Substitutions in a nanobody designed against a bacterial thioredoxin family protein

The target, a bacterial thioredoxin family protein or one domain of it: MPPTVELLLWSGCPSHERAREQLAGVMAELGLDPASVTERAVESDEEAGRLGFVGSPTVLVDGRDAVDSAGAPAALTCRLYRRRDGSPSPLPDTEDLREALARAIDSEGDSQ

The starting nanobody: DVQLVESGGGLVQAGGSLRLSCAASGFTFSDYSTYWGRQAPGKGREWVSGIGPKGDTPYYADSVKGRFTISRDNAKNTLYLQMNNLKPEDTALYYCARGNYGTGLLDYWGQGTQVTVSS

Folding the sequences together gives this model.
Amino acid sequence: MPPTVELLLWSGCPSHERAREQLAGVMAELGLDPASVTERAVESDEEAGRLGFVGSPTVLVDGRDAVDSAGAPAALTCRLYRRRDGSPSPLPDTEDLREALARAIDSEGDSQ
Amino acid sequence: DVQLVESGGGLVQAGGSLRLSCAASGFTFSDYSTYWGRQAPGKGREWVSGIGPKGDTPYYADSVKGRFTISRDNAKNTLYLQMNNLKPEDTALYYCARGNYGTGLLDYWGQGTQVTVSS
Repeated sequence: MPPTVELLLWSGCPSHERAREQLAGVMAELGLDPASVTERAVESDEEAGRLGFVGSPTVLVDGRDAVDSAGAPAALTCRLYRRRDGSPSPLPDTEDLREALARAIDSEGDSQ
Repeated sequence: DVQLVESGGGLVQAGGSLRLSCAASGFTFSDYSTYWGRQAPGKGREWVSGIGPKGDTPYYADSVKGRFTISRDNAKNTLYLQMNNLKPEDTALYYCARGNYGTGLLDYWGQGTQVTVSS
């Protein structure tokens, strides 16, 4: 079974189109249909708390954050990612995202 | 039987243009998202572009954005890729693929059409 992929977005942040394109490309290269992504709007602090939402955009793979948030608190905010070259970005490092999805695909093959 | 058949490839000089077509049959084309990918010798598959079932929401890889345009004609069951300002690094076998939202997978691919860009 392919992994469940959710894209959590808060309307206060501007990077949604770029996030959609990044996720689509990584998924397609792994043989996953980008149209299967569930987008979810996070629009209240209470909802952010329930979901553990640490900022927009967040990609969940099988219900878990694709990129380790290092214990960041839940908040309605624009997320800042650190790319592998150390630079800040509103989007996760593409290779971090690819590895998270690839691990989920491999785990499905090994899981009961 | 599901078929995806690509055409329009060839040899072209750098800076030139080509238009690829992907003819679909054996399924209701307008119900499916469709994608272009490519594969060069010695490299893995690379995603190029995708477009939704209604011809909406075109997506592009950064390496082709601004140069390539994806489109589809649901009346003709055909997916297109207009490629402009071609570069030698665009040389690859180009193939189309169908997304199946029910399974979450890209489930059918064409055999591909070769694009060769000379310097």

The site comprised the target's N-terminus, a helical face from Glu17 to Glu29, the loop from Gly31 to Asp33, and a helical turn from Pro34 to Ser36. Numbering is sequential along each chain, and residues below are the binder's unless assigned to the target.

Initially, framework Trp47 and CDR2 Tyr59 lay against the helix, and Lys65 formed a salt bridge with target Glu21. CDR1 Tyr35 and the CDR3 backbone hydrogen-bonded to target Asp33. All structures and outcomes here were computed, not measured in a laboratory.

When introduced together, proline in place of Tyr59 and valine in place of Leu105 were predicted to impair binding severely. Tyr59 had covered target Glu21 and Ala24, and Leu105 had touched target Pro2. The variant could not be placed reliably. Proline removes the aromatic ring and can distort a strand, but the two effects were not separated.

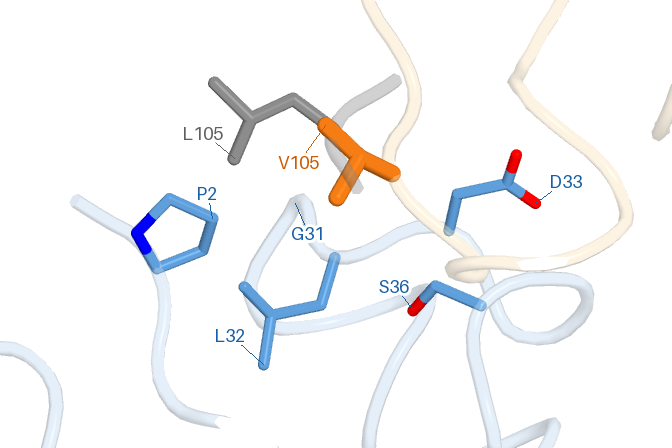
Valine (orange) in place of Leu105 (gray), overlaid on the earlier pose near target Pro2 (blue). Here and below, any dashes link polar atoms that lie close in one sampled model; the description keeps to bonds found in a majority of the models.

Arginine in place of Gly104 appeared favorable to predicted binding. This CDR3 position kept its backbone hydrogen bond to target Asp33, while the long side chain reached target Pro2 and Ser36 and bonded to that proline's backbone. Ser33 also gained a hydrogen bond to target Asp33. The added contacts probably explained the gain, and this became the best design so far.

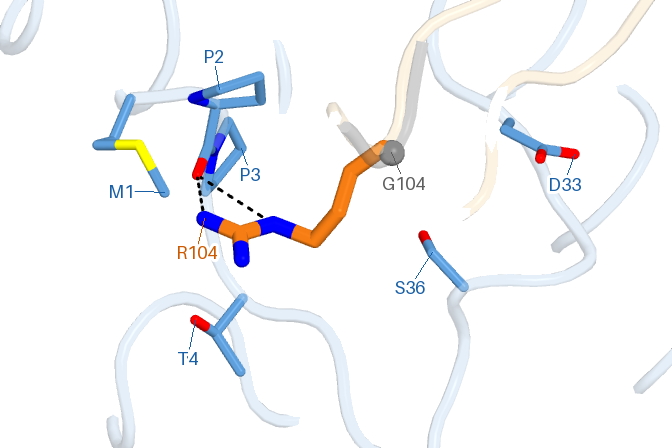
Arginine in place of Gly104, with target Pro2, Asp33 and Ser36.

With lysine in place of Ser33 and leucine in place of Tyr35, the nanobody ended up a far weaker predicted binder. Both CDR1 hydroxyls had bonded to target Asp33, and no dependable complex emerged without them. Lysine's charge apparently could not compensate.

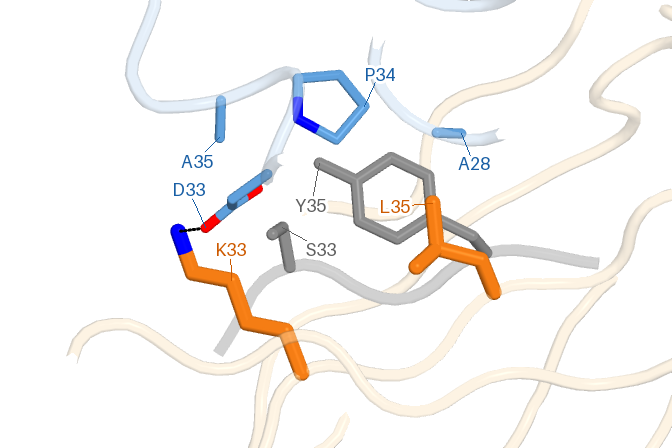
Lysine and leucine in place of Ser33 and Tyr35, with target Asp33 and Pro34.

The computed effect of alanine in place of Ser33 was strongly detrimental. The hydrogen bond to target Asp33 vanished, and the binder settled differently, with the alanine against target Pro88. Alanine lacks only serine's hydroxyl, so that group probably helped fix the binder's orientation.

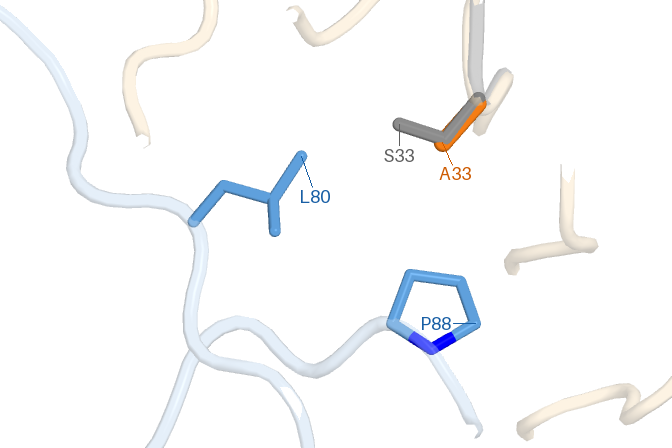
Alanine in place of Ser33, with the old binder overlaid on the new pose near target Leu80 and Pro88.

Serine in place of Asn100 registered as a loss in predicted affinity. The backbone bond to target Asp33 survived, but Ser33 lost its own bond to that residue, Tyr59 left target Arg20, and Tyr101 left target Ala35. Asparagine may therefore have supported the interface indirectly, by shaping CDR3.

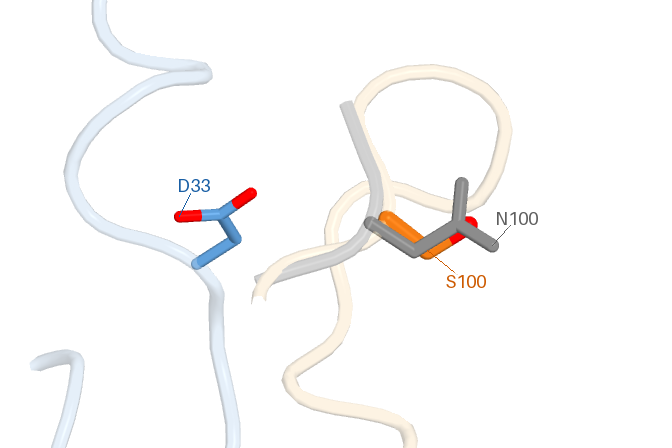
Serine in place of Asn100, with target Asp33.

Once introduced, tyrosine in place of Gly99 and isoleucine in place of Thr103 greatly impaired modelled binding. The original residues had only grazed target Asp33 and Pro2, respectively, yet the variant had no credible placement. Those contacts explained little, though added bulk might have disturbed CDR3.

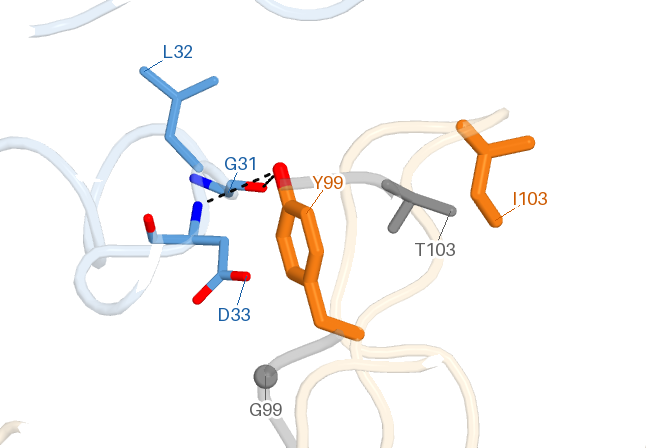
Tyrosine and isoleucine in place of Gly99 and Thr103, with target Gly31 to Asp33.

Alanine in place of Pro53 and lysine in place of Tyr101 together seemed to favor binding in the prediction. Position 53 made no consistent contact before or after. Lysine retained the packing against target Ala35 and Ser36, and its backbone restored a bond to target Asp33 seen in the starting design. Positive charge may have suited this acidic neighborhood, although neither substitution was tested alone. Both were carried forward.

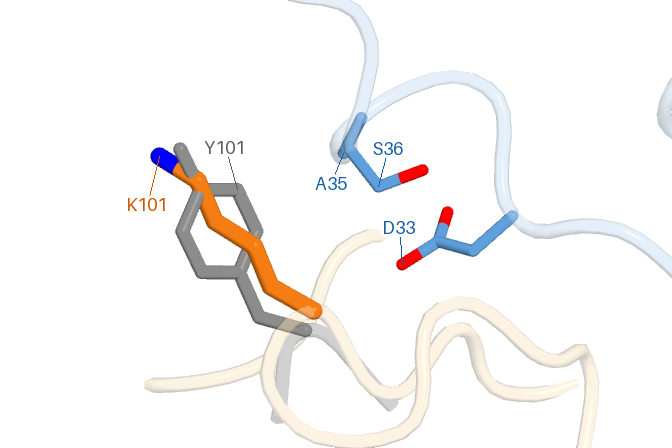
Lysine in place of Tyr101, with target Asp33, Ala35 and Ser36.

Given threonine in place of Lys101, the nanobody was expected to bind much like the best design so far. Threonine lost contact with target Ser36 but kept target Ala35 and the backbone bond to target Asp33. A positive charge here thus seemed dispensable, though lysine was retained.

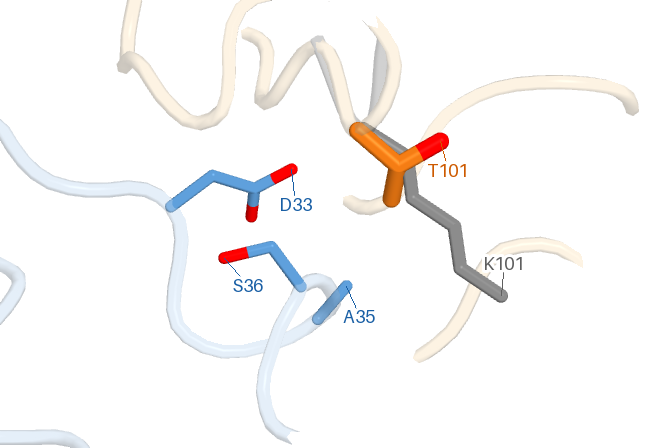
Threonine in place of Lys101, with target Asp33, Ala35 and Ser36.

The predicted effect of glutamine in place of Gly99 and glycine in place of Arg104 was highly detrimental. Arginine had bonded to the backbone of target Pro2 and Pro3 and lain against target Thr4 and Ser36. No reliable arrangement remained, which could reflect the missing arginine, crowding at position 99, or both.

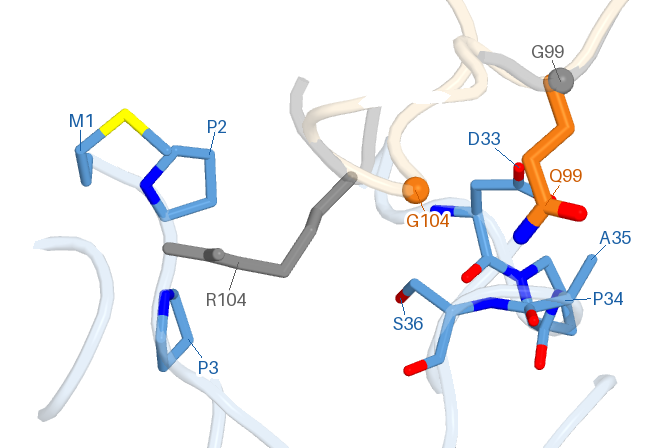
Glutamine and glycine in place of Gly99 and Arg104, overlaid on the earlier pose near target Pro2 and Asp33.

Phenylalanine in place of Gly52 and lysine in place of Pro58 amounted to a gain in computed affinity. Glycine had made no lasting contact, whereas the new CDR2 ring rested on target Pro34 and Ala35. Position 58 only brushed target Glu21 either way. Burial of nonpolar surface was a plausible explanation, although the ring's contribution was not isolated. Both substitutions joined the best design so far.

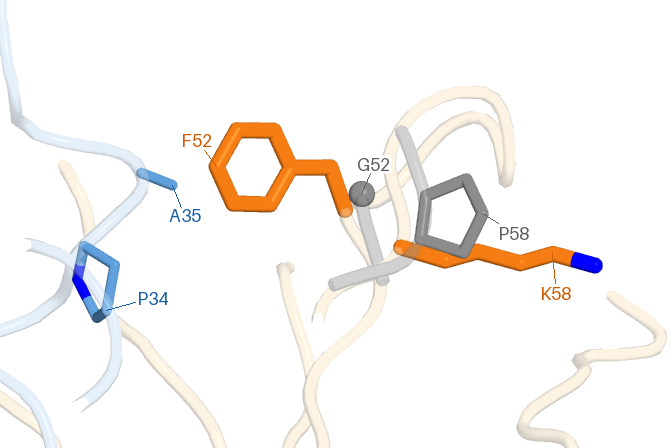
Phenylalanine and lysine in place of Gly52 and Pro58, with target Pro34 and Ala35.

When placed in this binder, glutamate in place of Tyr59 sharply impaired predicted binding. Tyrosine had spanned target Arg20, Glu21 and Ala24, and the variant found no convincing fit. Glutamate probably sacrificed that packing while bringing a like charge toward target Glu21.

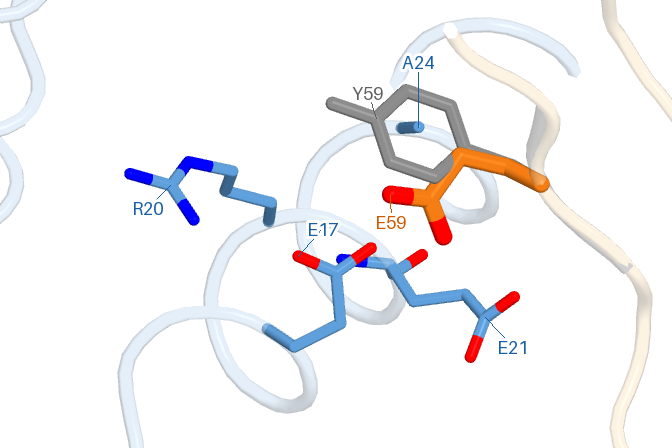
Glutamate in place of Tyr59, overlaid on the earlier pose near target Arg20, Glu21 and Ala24.

Lysine in place of Asn100 with phenylalanine in place of Leu106 appeared very unfavorable to modelled binding. Leucine had nestled against target Ala28 and Gly31 to Asp33, while the Asn100 backbone bonded to the same loop. The new complex was too uncertain to interpret, but either larger side chain might have spoiled that fit.

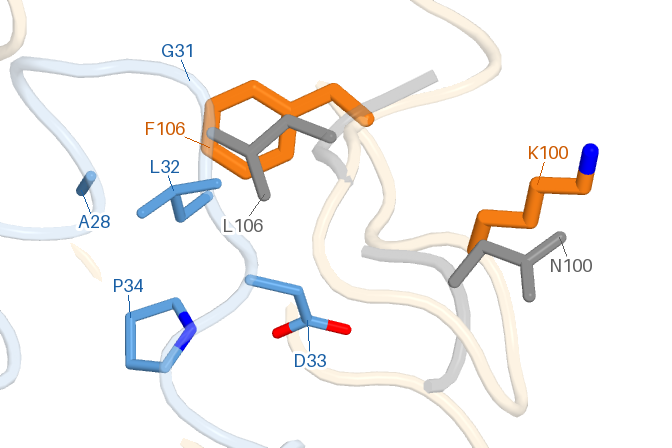
Lysine and phenylalanine in place of Asn100 and Leu106, with target Ala28 and Gly31 to Pro34.

Tryptophan in place of Tyr59 and isoleucine in place of Leu106 left a weaker predicted binder. Tryptophan touched target Ala24 and Gly25 but no longer target Arg20 or Glu21. Isoleucine kept the backbone bond to target Gly31 but lost contact with target Asp33. Trp47 traded a hydrogen bond with target Glu29 for one with target Ala28, and Tyr60 lost its backbone bond to target Glu21, suggesting poorer seating along the helix.

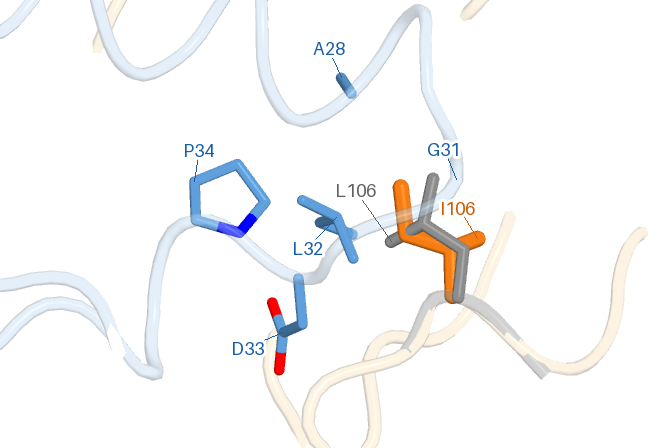
Isoleucine in place of Leu106, with target Ala28 and Gly31 to Pro34.

The modelled effect of tryptophan in place of Phe52 and histidine in place of Leu105 was severely detrimental. Histidine still met target Pro2, but tryptophan held only target Ala35, losing target Pro34. Lys101 parted from target Ser36, and Asp62 approached the like-charged target Glu21. Poorer packing and repulsion may both have contributed.

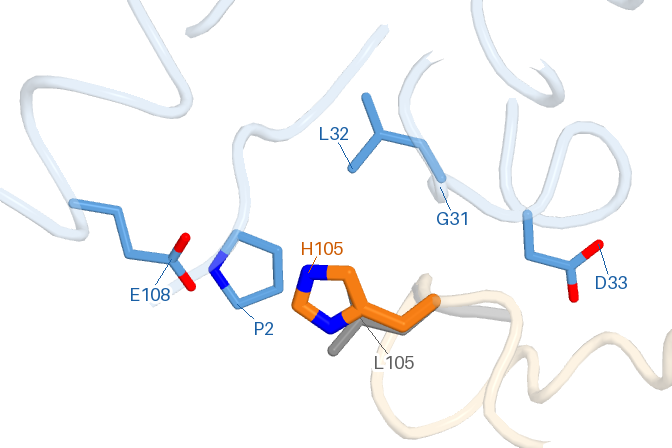
Histidine in place of Leu105, with target Pro2 and Gly31 to Asp33.

Valine in place of Leu105, on its own, made no real difference to predicted affinity and was not kept. It still touched target Pro2, while Arg104 gained packing against target Pro3 and Trp47 lost its backbone bond to target Glu29. This tolerance pointed to proline at position 59 as the likelier problem in the first variant.

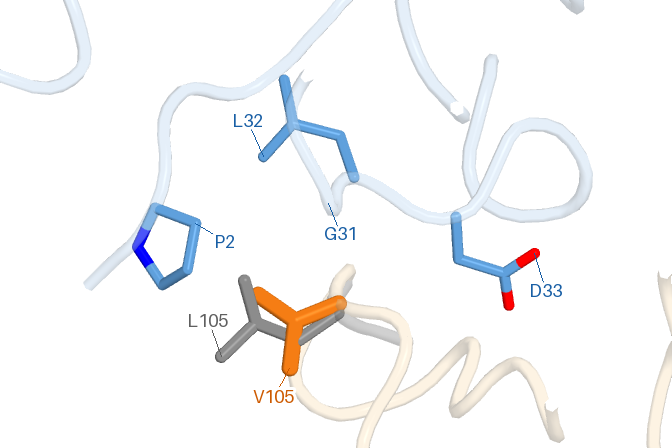
Valine in place of Leu105, with target Pro2 and Gly31 to Asp33.

Introduced as a pair, tyrosine in place of Gly99 and lysine in place of Arg104 were predicted to impair binding greatly. Lysine kept the charge but lacked the guanidinium group of arginine, which had engaged the target's N-terminal backbone, and no trustworthy complex resulted. Every variant that enlarged Gly99 fared this way, suggesting a need for glycine, although each carried a second substitution.

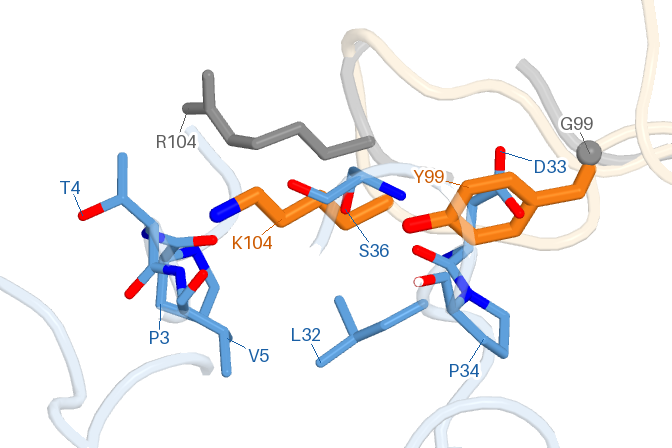
Tyrosine and lysine in place of Gly99 and Arg104, overlaid on the earlier pose near target Pro3 and Asp33.

Tyrosine in place of Arg104 with valine in place of Leu105 seemed unfavorable to computed binding. Tyrosine preserved packing against target Pro2, Thr4 and Ser36 but not the hydrogen bonds to the N-terminal backbone, and Tyr35 lost its bond to target Ala35. Since valine alone had been neutral, losing arginine was the probable cause.

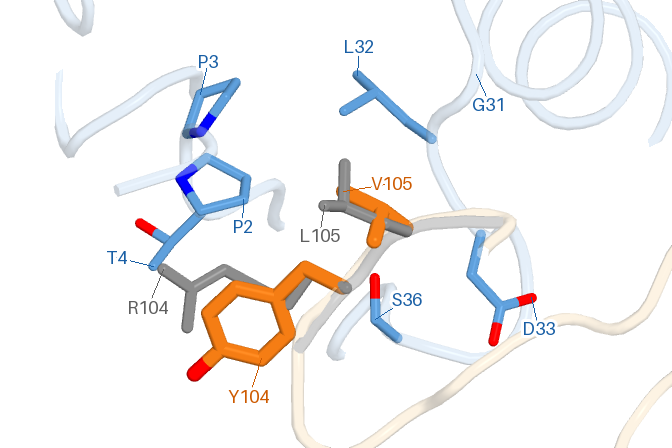
Tyrosine and valine in place of Arg104 and Leu105, with target Pro2, Thr4 and Ser36.

With isoleucine in place of Ser33 and glycine in place of Lys101, the nanobody became a much weaker predicted binder. Its position on the target was unresolved. Isoleucine could not supply serine's hydrogen bond to target Asp33, echoing the alanine result, and glycine removed the side chain beside target Ala35 and Ser36.

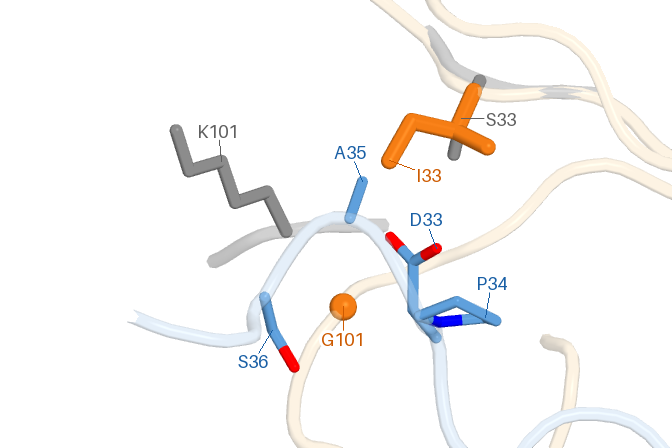
Isoleucine and glycine in place of Ser33 and Lys101, overlaid on the earlier pose near target Asp33 to Ser36.

The best design overall carried Phe52, Ala53, Lys58, Lys101 and Arg104. Its interface was modelled with confidence, and it was predicted to bind far better than the starting nanobody.

Its sequence: DVQLVESGGGLVQAGGSLRLSCAASGFTFSDYSTYWGRQAPGKGREWVSGIFAKGDTKYYADSVKGRFTISRDNAKNTLYLQMNNLKPEDTALYYCARGNKGTRLLDYWGQGTQVTVSS

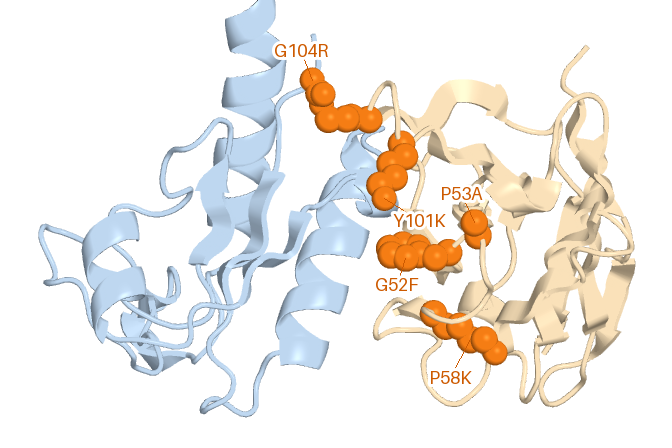
The whole final complex, with the target pale blue, the binder pale orange and the substituted side chains as orange spheres.

The predictions favored a binder that surrounded target Asp33 with hydrogen bonds, from the hydroxyls of Ser33 and Tyr35 and the backbone at positions 100, 101 and 104. They preferred asparagine at 100 and arginine at 104, the latter reaching the target's N-terminal backbone. Around this polar center they favored fitted packing: Phe52 on target Pro34 and Ala35, Leu106 against the loop, and Trp47 and Tyr59 along the helix, beside the Lys65 salt bridge. Position 101 tolerated threonine, and 105 tolerated valine. The predictions argued against removing the Ser33 hydroxyl or putting an acid at 59 and, less certainly because the substitutions came in pairs, against proline at 59 or extra bulk at 52, 99 and 106.